Biochemist: The target is the halobacterial output domain-containing protein from Halobacterium bonnevillei, possibly just one domain of it: MHDTSLDGLDFVERRNGSAIFDWRVTDGPSAGVAIPTAVATVLDTDAVSLPPLARTIDPEQLHTLLVEGADVRITFSYQGCEVVVDAVGRLRVVE

The starting binder is a nanobody, numbered sequentially rather than by an antibody scheme: QVQLQESGGGLVQAGSSLRLACAATGSLFRIQTMGWYRQAPGKQRGMVAIISSGGSTNYADSVKGRFTISRDNAKNTVYLQMNSLKPEDTATYYCHARLSQPGVLIGGFVEYWGQGTQVTVSS

Co-folded model of the target and the binder:
Amino acid sequence: MHDTSLDGLDFVERRNGSAIFDWRVTDGPSAGVAIPTAVATVLDTDAVSLPPLARTIDPEQLHTLLVEGADVRITFSYQGCEVVVDAVGRLRVVE
Amino acid sequence: QVQLQESGGGLVQAGSSLRLACAATGSLFRIQTMGWYRQAPGKQRGMVAIISSGGSTNYADSVKGRFTISRDNAKNTVYLQMNSLKPEDTATYYCHARLSQPGVLIGGFVEYWGQGTQVTVSS
């Protein structure tokens, strides 16, 4: 596991190619930084080597759904991983 | 942006019927499924019944033949008719919706939950 010492994105646990992170959506890293960082951790690679998140999902619209929605969960595919994120900042990456 | 409002819960005797309703409001874009989940104290939330936009239904084994889900597409409302209620059906019932949303590309979806409505079935 790579060290994900990114302020506002904390690794919680990893199981069978699935990883759980706590992400501070409102005052932590942007979606365009946090999500590629989490996916890179799961894929055991550097985040800078991944395509920008914006080629997969609009990061501003994602952020709006998360901060303005109550009890919302968003699921999408990015770099062969399933990414699941909810309004409280639970970020799950499933390989 | 999307709100799910449940109604129809209450306290009833075993063998009685109840009808739950869930109305979806807000920025509704291409609802894929709607349905009901329930959670009793100390248990995990489990599927009860779901209905797709095309009308296909799926039920938990424990409720088959007793519960019927239906949908009013014009009102974006789903109903759960619960007949022959048992004390084991006592739970908080949550409405769930899965939608396609703008800004989520192919293969993505957004899920919403209601706040829940209590169903209590006494002996």

Where do they meet?

Structural biologist: The binder's CDR3 loop lies along a target strand. Its Phe109 and Glu111 form backbone hydrogen bonds with target Thr75 and Arg73, while Val110 and Tyr112 rest against target Ile74 and Val72. Binder Gly103 and Val104 reach target Asp58 and Ile57 in a loop. All structures and binding effects here are a prediction model's presumably reasonable guesses, not measurements.

Biochemist: Each round mutates the best binder so far, the parent. First comes p.Gly108Trp/p.Val110Lys/p.Tyr112Phe. Gly108 grazes target Thr75 and Phe76, and the other two make those strand contacts. Is binding tighter or looser?

Structural biologist: Far looser, by prediction, with no reliable pose. A charge against the target's nonpolar Ile74 may be costly, but the three mutations can't be separated.

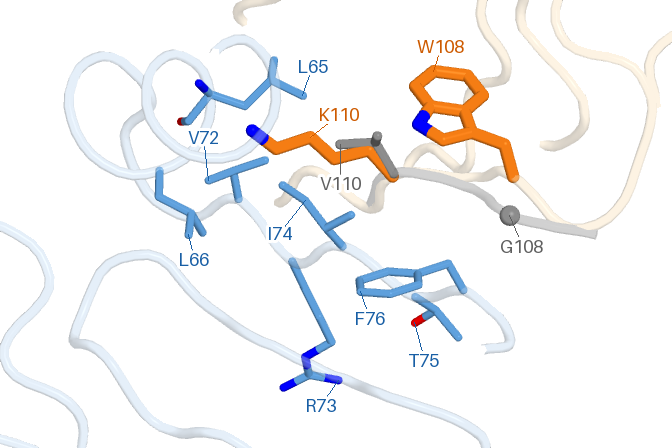
Mutations p.Val110Lys/p.Gly108Trp are overlaid on the parent's pose near target Ile74 and Phe76, with old side chains gray, new ones orange and target residues blue. In every panel, a dashed line is a polar contact in that particular model; the text goes by what most predictions agree on, which may be fewer bonds.

Biochemist: Gly103 bonds to the backbone of target Asp58, Val104 touches target Ile57, and Phe109 lies against target Thr75. Would p.Gly103Tyr/p.Val104Ile/p.Phe109Tyr strengthen binding?

Structural biologist: Yes, predicted binding gets much stronger, and this becomes the parent. The old contacts persist, Tyr103 adds packing against Gln61 and Leu65 on a target helix, and Val110 also reaches that leucine. Covering the helix plausibly helps, though no mutation earns the credit alone.

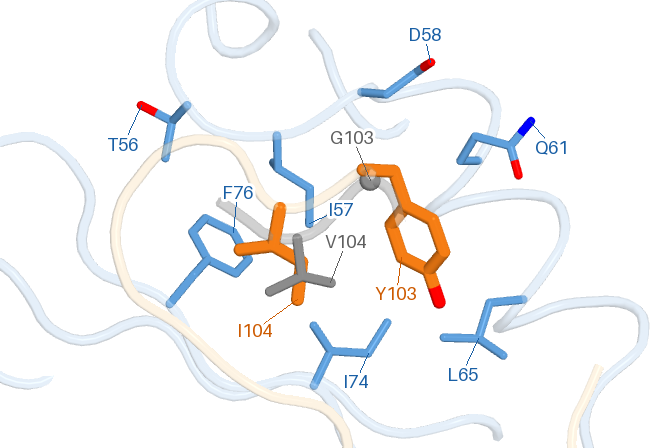
Mutations p.Gly103Tyr/p.Val104Ile are shown with target Ile57, Asp58, Gln61 and Leu65.

Biochemist: Now Ile104 touches target Ile57, Gly107 bonds to the backbone of target Ser77, and Glu111 has a salt bridge to target Arg73. Is p.Ile104Val/p.Gly107Leu/p.Glu111Lys enhancing, neutral or detrimental?

Structural biologist: Strongly detrimental in the model, which finds no convincing placement. Lysine facing arginine suggests charge repulsion, although the other mutations may contribute.

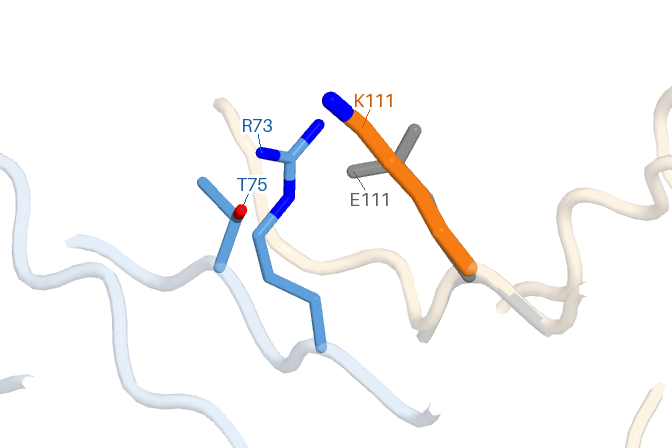
Mutation p.Glu111Lys is overlaid on the parent's pose beside target Arg73 and Thr75.

Biochemist: Glu111 holds target Arg73 by backbone bonding, packing and that salt bridge. Does p.Glu111Gln alone gain or lose affinity?

Structural biologist: It loses a great deal of predicted affinity. Of those contacts, only the backbone bond survives. Glutamine is about glutamate's size but neutral, so the negative charge appears to matter.

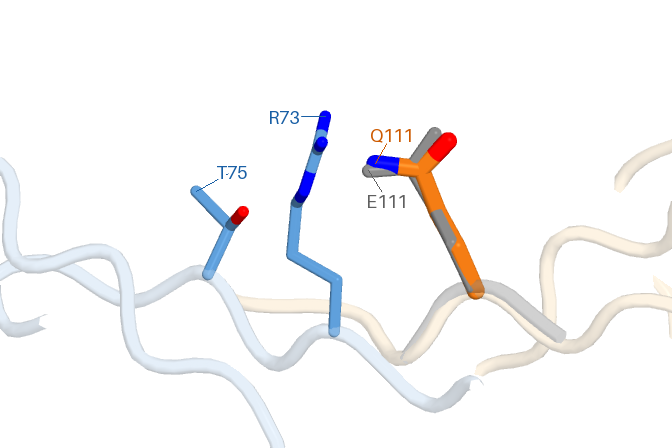
Mutation p.Glu111Gln is shown with target Arg73 and Thr75.

Biochemist: Next is p.Ile106His/p.Gly108Lys/p.Tyr109Val. Ile106 and Tyr109 have packing and backbone bonds with target Thr56 and Thr75 respectively, and Gly108 skims the strand. I need something at least as good as the parent. Does this qualify?

Structural biologist: No, it is predicted to fall far short. Without a dependable pose, contacts can't explain why. Losing a flexible glycine or an aromatic ring could each hurt.

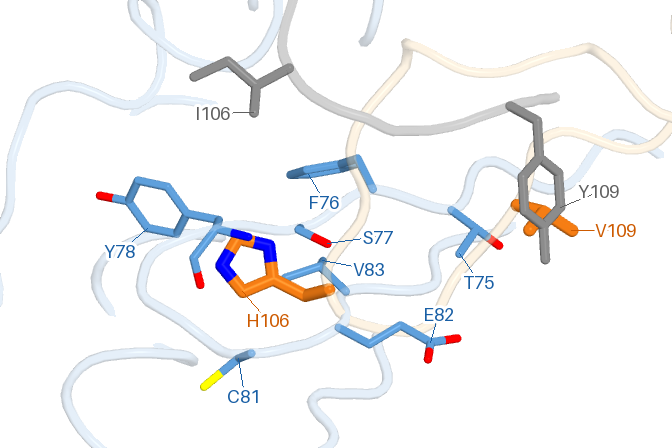
Mutations p.Ile106His/p.Tyr109Val are overlaid on the parent's pose near target Thr75, Phe76 and Ser77.

Biochemist: With p.Glu111Trp replacing the charged partner of target Arg73, is binding tighter or looser?

Structural biologist: Much looser, as computed, and no trustworthy pose emerges. Tryptophan can stack against arginine, but here that apparently can't substitute for charge pairing.

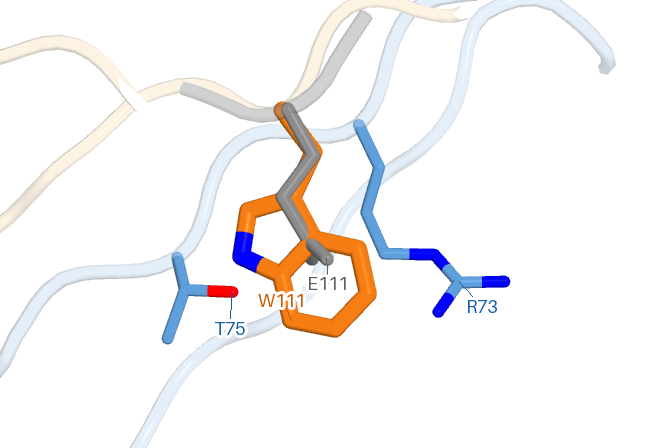
Mutation p.Glu111Trp is shown with target Arg73 and Thr75.

Biochemist: Tyr109 rests on target Thr75 and bonds to its backbone. If the binder carried p.Tyr109Arg, would binding get stronger?

Structural biologist: No, it is expected to weaken sharply. Arg109 keeps both contacts, but Glu111 loses its salt bridge to target Arg73. Side chains two apart on a strand face the same way, so the new arginine may compete for the glutamate.

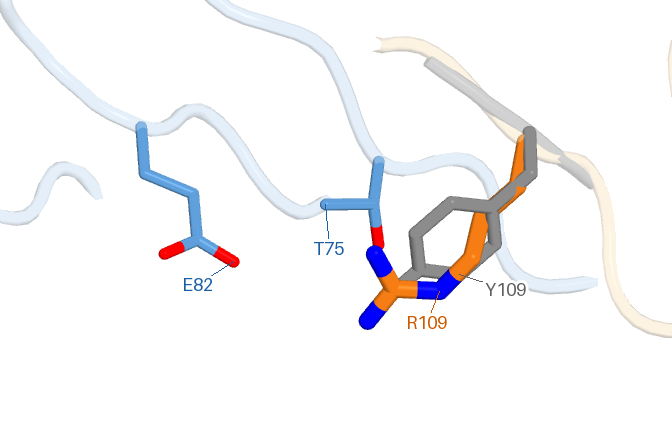
Mutation p.Tyr109Arg appears beside target Thr75 and Glu82.

Biochemist: How would you classify p.Ile104Asn/p.Leu105Asn/p.Gly107Phe? Ile104 contacts target Ile57, Leu105 has packing and a backbone bond with target Thr56, and Gly107 bonds to target Ser77.

Structural biologist: Severely detrimental to modelled affinity, with no credible pose. Making two nonpolar residues polar may cost packing, and phenylalanine may crowd the loop, but neither effect is isolated.

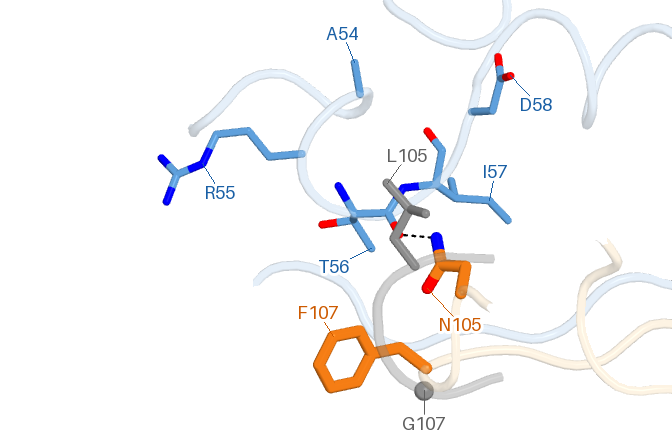
Mutations p.Leu105Asn/p.Gly107Phe are shown with target residues Ala54 through Asp58.

Biochemist: Tyr103 lies against target Gln61 and Leu65 and bonds to the backbone of target Asp58. Does p.Tyr103Phe lose or gain affinity?

Structural biologist: It gains predicted affinity and is carried forward. Phe103 keeps those contacts and adds target Ile57. Without the hydroxyl, the ring probably settles better into this largely nonpolar patch.

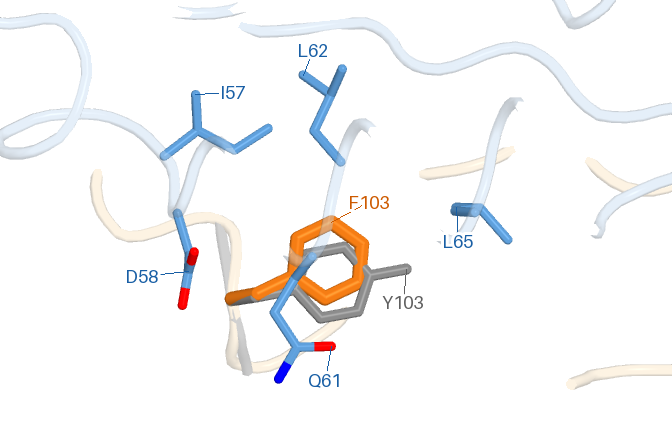
Mutation p.Tyr103Phe appears among target Ile57, Gln61, Leu62 and Leu65.

Biochemist: Then p.Phe103Leu/p.Leu105Ile/p.Tyr109Trp changes that ring and the residues lying on target Thr56 and Thr75. Does it at least match the new parent?

Structural biologist: No, it falls short in the prediction. Leu103 touches target Leu62 instead of Leu65, while Ile105 and Trp109 retain their predecessors' contacts. Leucine may fill the patch less well than a ring, though any of the three could be responsible.

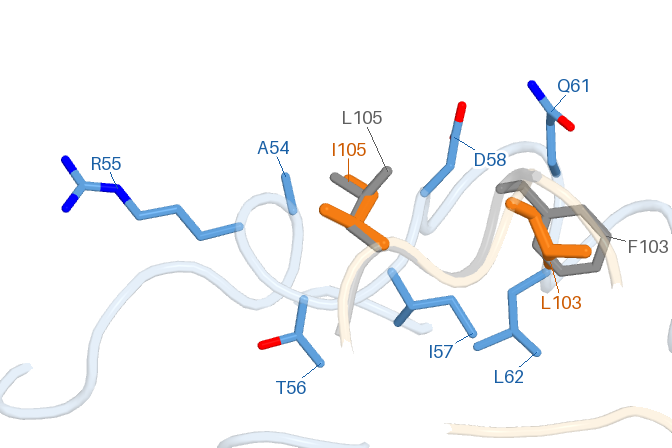
Mutations p.Phe103Leu/p.Leu105Ile are shown with target Thr56, Ile57, Gln61 and Leu62.

Biochemist: In this parent, Glu111 still pairs with target Arg73. Does p.Glu111Trp bind more tightly or more loosely here?

Structural biologist: Far more loosely, the model again says. This time tryptophan has a pose, keeping the backbone bond and packing against the arginine. The missing salt bridge is the likely cost.

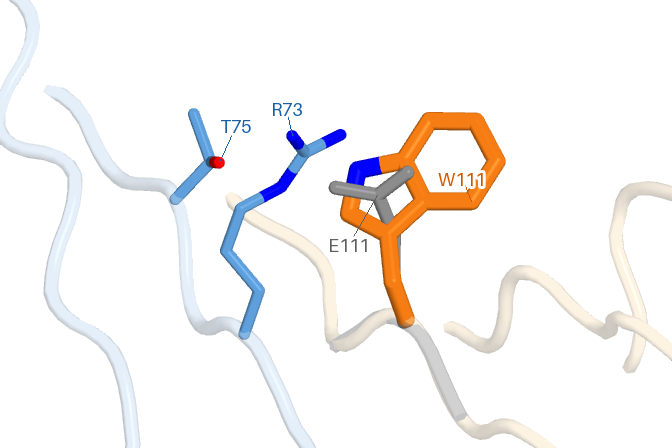
Mutation p.Glu111Trp appears beside target Arg73 and Thr75.

Biochemist: Would p.Glu111Tyr, at that same contact with target Arg73, make binding stronger?

Structural biologist: No, computed binding is much weaker. Tyr111 keeps the backbone bond and touches target Arg73 and Thr75, while Tyr109 loses its packing against that threonine. Again, a ring seems a poor exchange for the charge.

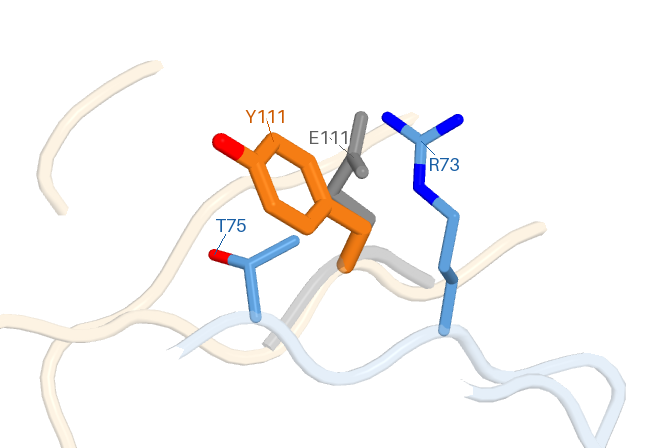
Mutation p.Glu111Tyr is shown with target Arg73 and Thr75.

Biochemist: Classify p.Ile104Trp/p.Tyr109Glu/p.Tyr112Lys, at residues touching target Ile57, Thr75 and Val72 respectively.

Structural biologist: Highly detrimental, by prediction, and the pose shifts. Trp104 takes over the bond to target Asp58 and lies against the helix, while Phe103 loses target Ile57, Asp58 and Gln61. Glu109 keeps only its backbone bond. Leu105 gains nonpolar contacts and Lys112 bonds to the backbone of target Ala70, but these apparently don't repay disrupting the parent's arrangement.

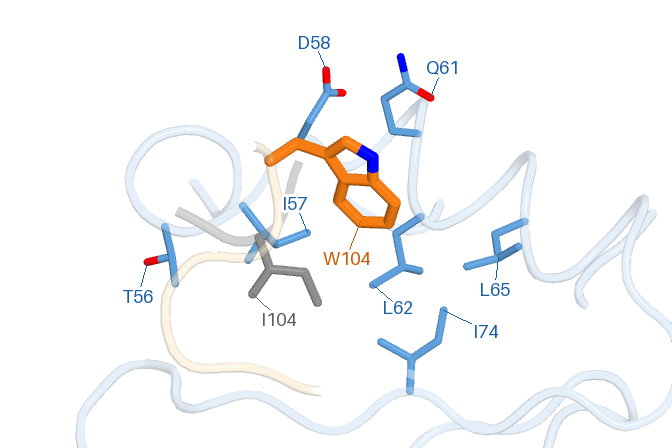
Mutation p.Ile104Trp appears among target Asp58, Gln61, Leu62 and Leu65.

Biochemist: Gly108 only brushes target Thr75 and Phe76. Does p.Gly108Ser gain or lose affinity?

Structural biologist: Predicted affinity drops steeply. Ser108 packs against target Phe76, but Phe103 loses its backbone bond to target Asp58, and Leu105 and Ile106 lose theirs to target Thr56. Glycine probably permits a loop shape or close approach that even serine disturbs.

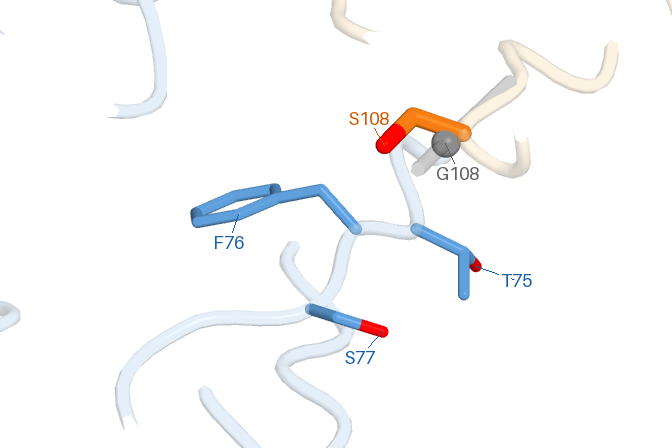
Mutation p.Gly108Ser is shown with target Thr75, Phe76 and Ser77.

Biochemist: Phe103 covers target Ile57, Gln61 and Leu65, Ile106 holds target Thr56, and Tyr112 touches target Val72. Does p.Phe103Asn/p.Ile106Tyr/p.Tyr112Leu clear the parent's bar?

Structural biologist: No, modelled binding falls far below it. Asn103 has no lasting contact, Tyr106 only grazes the threonine, and Leu112 stays on the valine. Binder Phe29 meets target Leu65 as Val110 leaves it, and Leu105 and Gly107 lose contacts too. Removing the Phe103 ring may help unseat the loop.

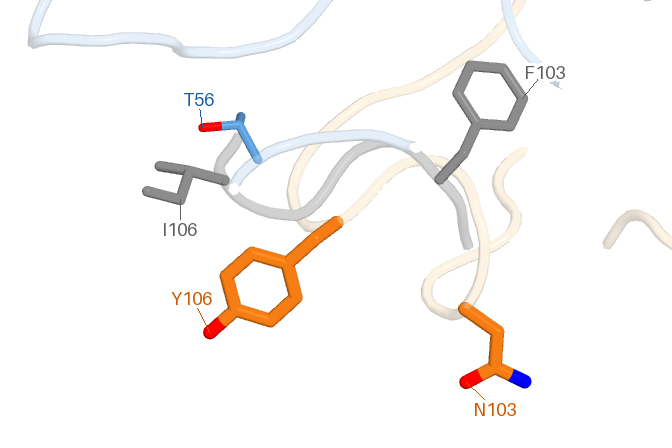
Mutations p.Phe103Asn/p.Ile106Tyr are shown near target Thr56, with the parent overlaid on the new pose.

Biochemist: Gly107 bonds to the backbone of target Ser77. Is p.Gly107Thr tighter or looser?

Structural biologist: Looser in the prediction, though less drastically than with serine next door. The bond remains, so the contacts don't explain it. A branched side chain might strain the loop.

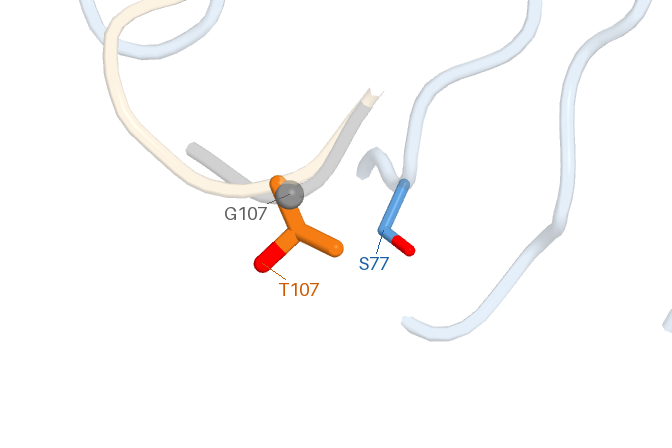
Mutation p.Gly107Thr appears beside target Ser77.

Biochemist: Binder Thr33 in CDR1 and Arg98 in CDR3 have no stable target contact, while Leu105 has its packing and backbone bond with target Thr56. Would p.Thr33Ser/p.Arg98Lys/p.Leu105Thr strengthen binding?

Structural biologist: Yes, it is predicted to, and all three are kept. Thr105 retains both contacts and adds a hydrogen bond to the backbone of target Thr56. In the binder's framework, Arg45 gains a salt bridge with target Asp71, and Trp113 meets target Arg73. However, Ile106 lets go of target Thr56, and Gly107 loses its bond to target Ser77. The new hydroxyl is a plausible contributor, but the other mutations could act indirectly.

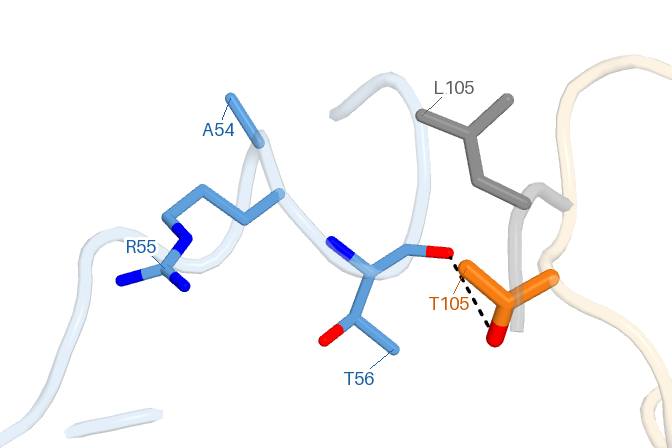
Mutation p.Leu105Thr is shown with target Ala54, Arg55 and Thr56.

Biochemist: Which design is best overall?

Structural biologist: That one, predicted to bind far better than the start. It carries p.Thr33Ser/p.Arg98Lys/p.Gly103Phe/p.Val104Ile/p.Leu105Thr/p.Phe109Tyr: QVQLQESGGGLVQAGSSLRLACAATGSLFRIQSMGWYRQAPGKQRGMVAIISSGGSTNYADSVKGRFTISRDNAKNTVYLQMNSLKPEDTATYYCHAKLSQPFITIGGYVEYWGQGTQVTVSS

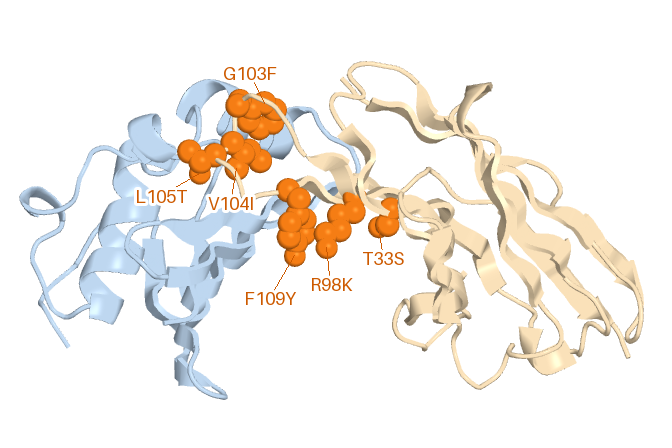
The whole final complex shows the target in pale blue, the binder in pale orange and side chains differing from the start as orange spheres.

Biochemist: So what does this target want from a binder?

Structural biologist: The predictions favor a CDR3 that pairs its backbone with the target strand from Asp71 to Thr75 while covering the neighboring loop and helix. Single mutations give the clearest preferences: glutamate at binder position 111 to pair with target Arg73, phenylalanine over tyrosine at 103 against target Ile57 and Gln61, tyrosine over arginine at 109, and glycine at 108 and, less strongly, 107.

The best design also has nonpolar Ile104 against target Ile57, Thr105 hydrogen bonding to target Thr56, and Val110 and Tyr112 covering target Leu65, Val72 and Ile74. Those choices are less certain, since they are only varied in combination.

The predictions argue against removing the charge at binder position 111, placing a positive charge near it, or adding side chains to the two glycines. Extra packing is unlikely to help when it costs the salt bridge or unseats the loop.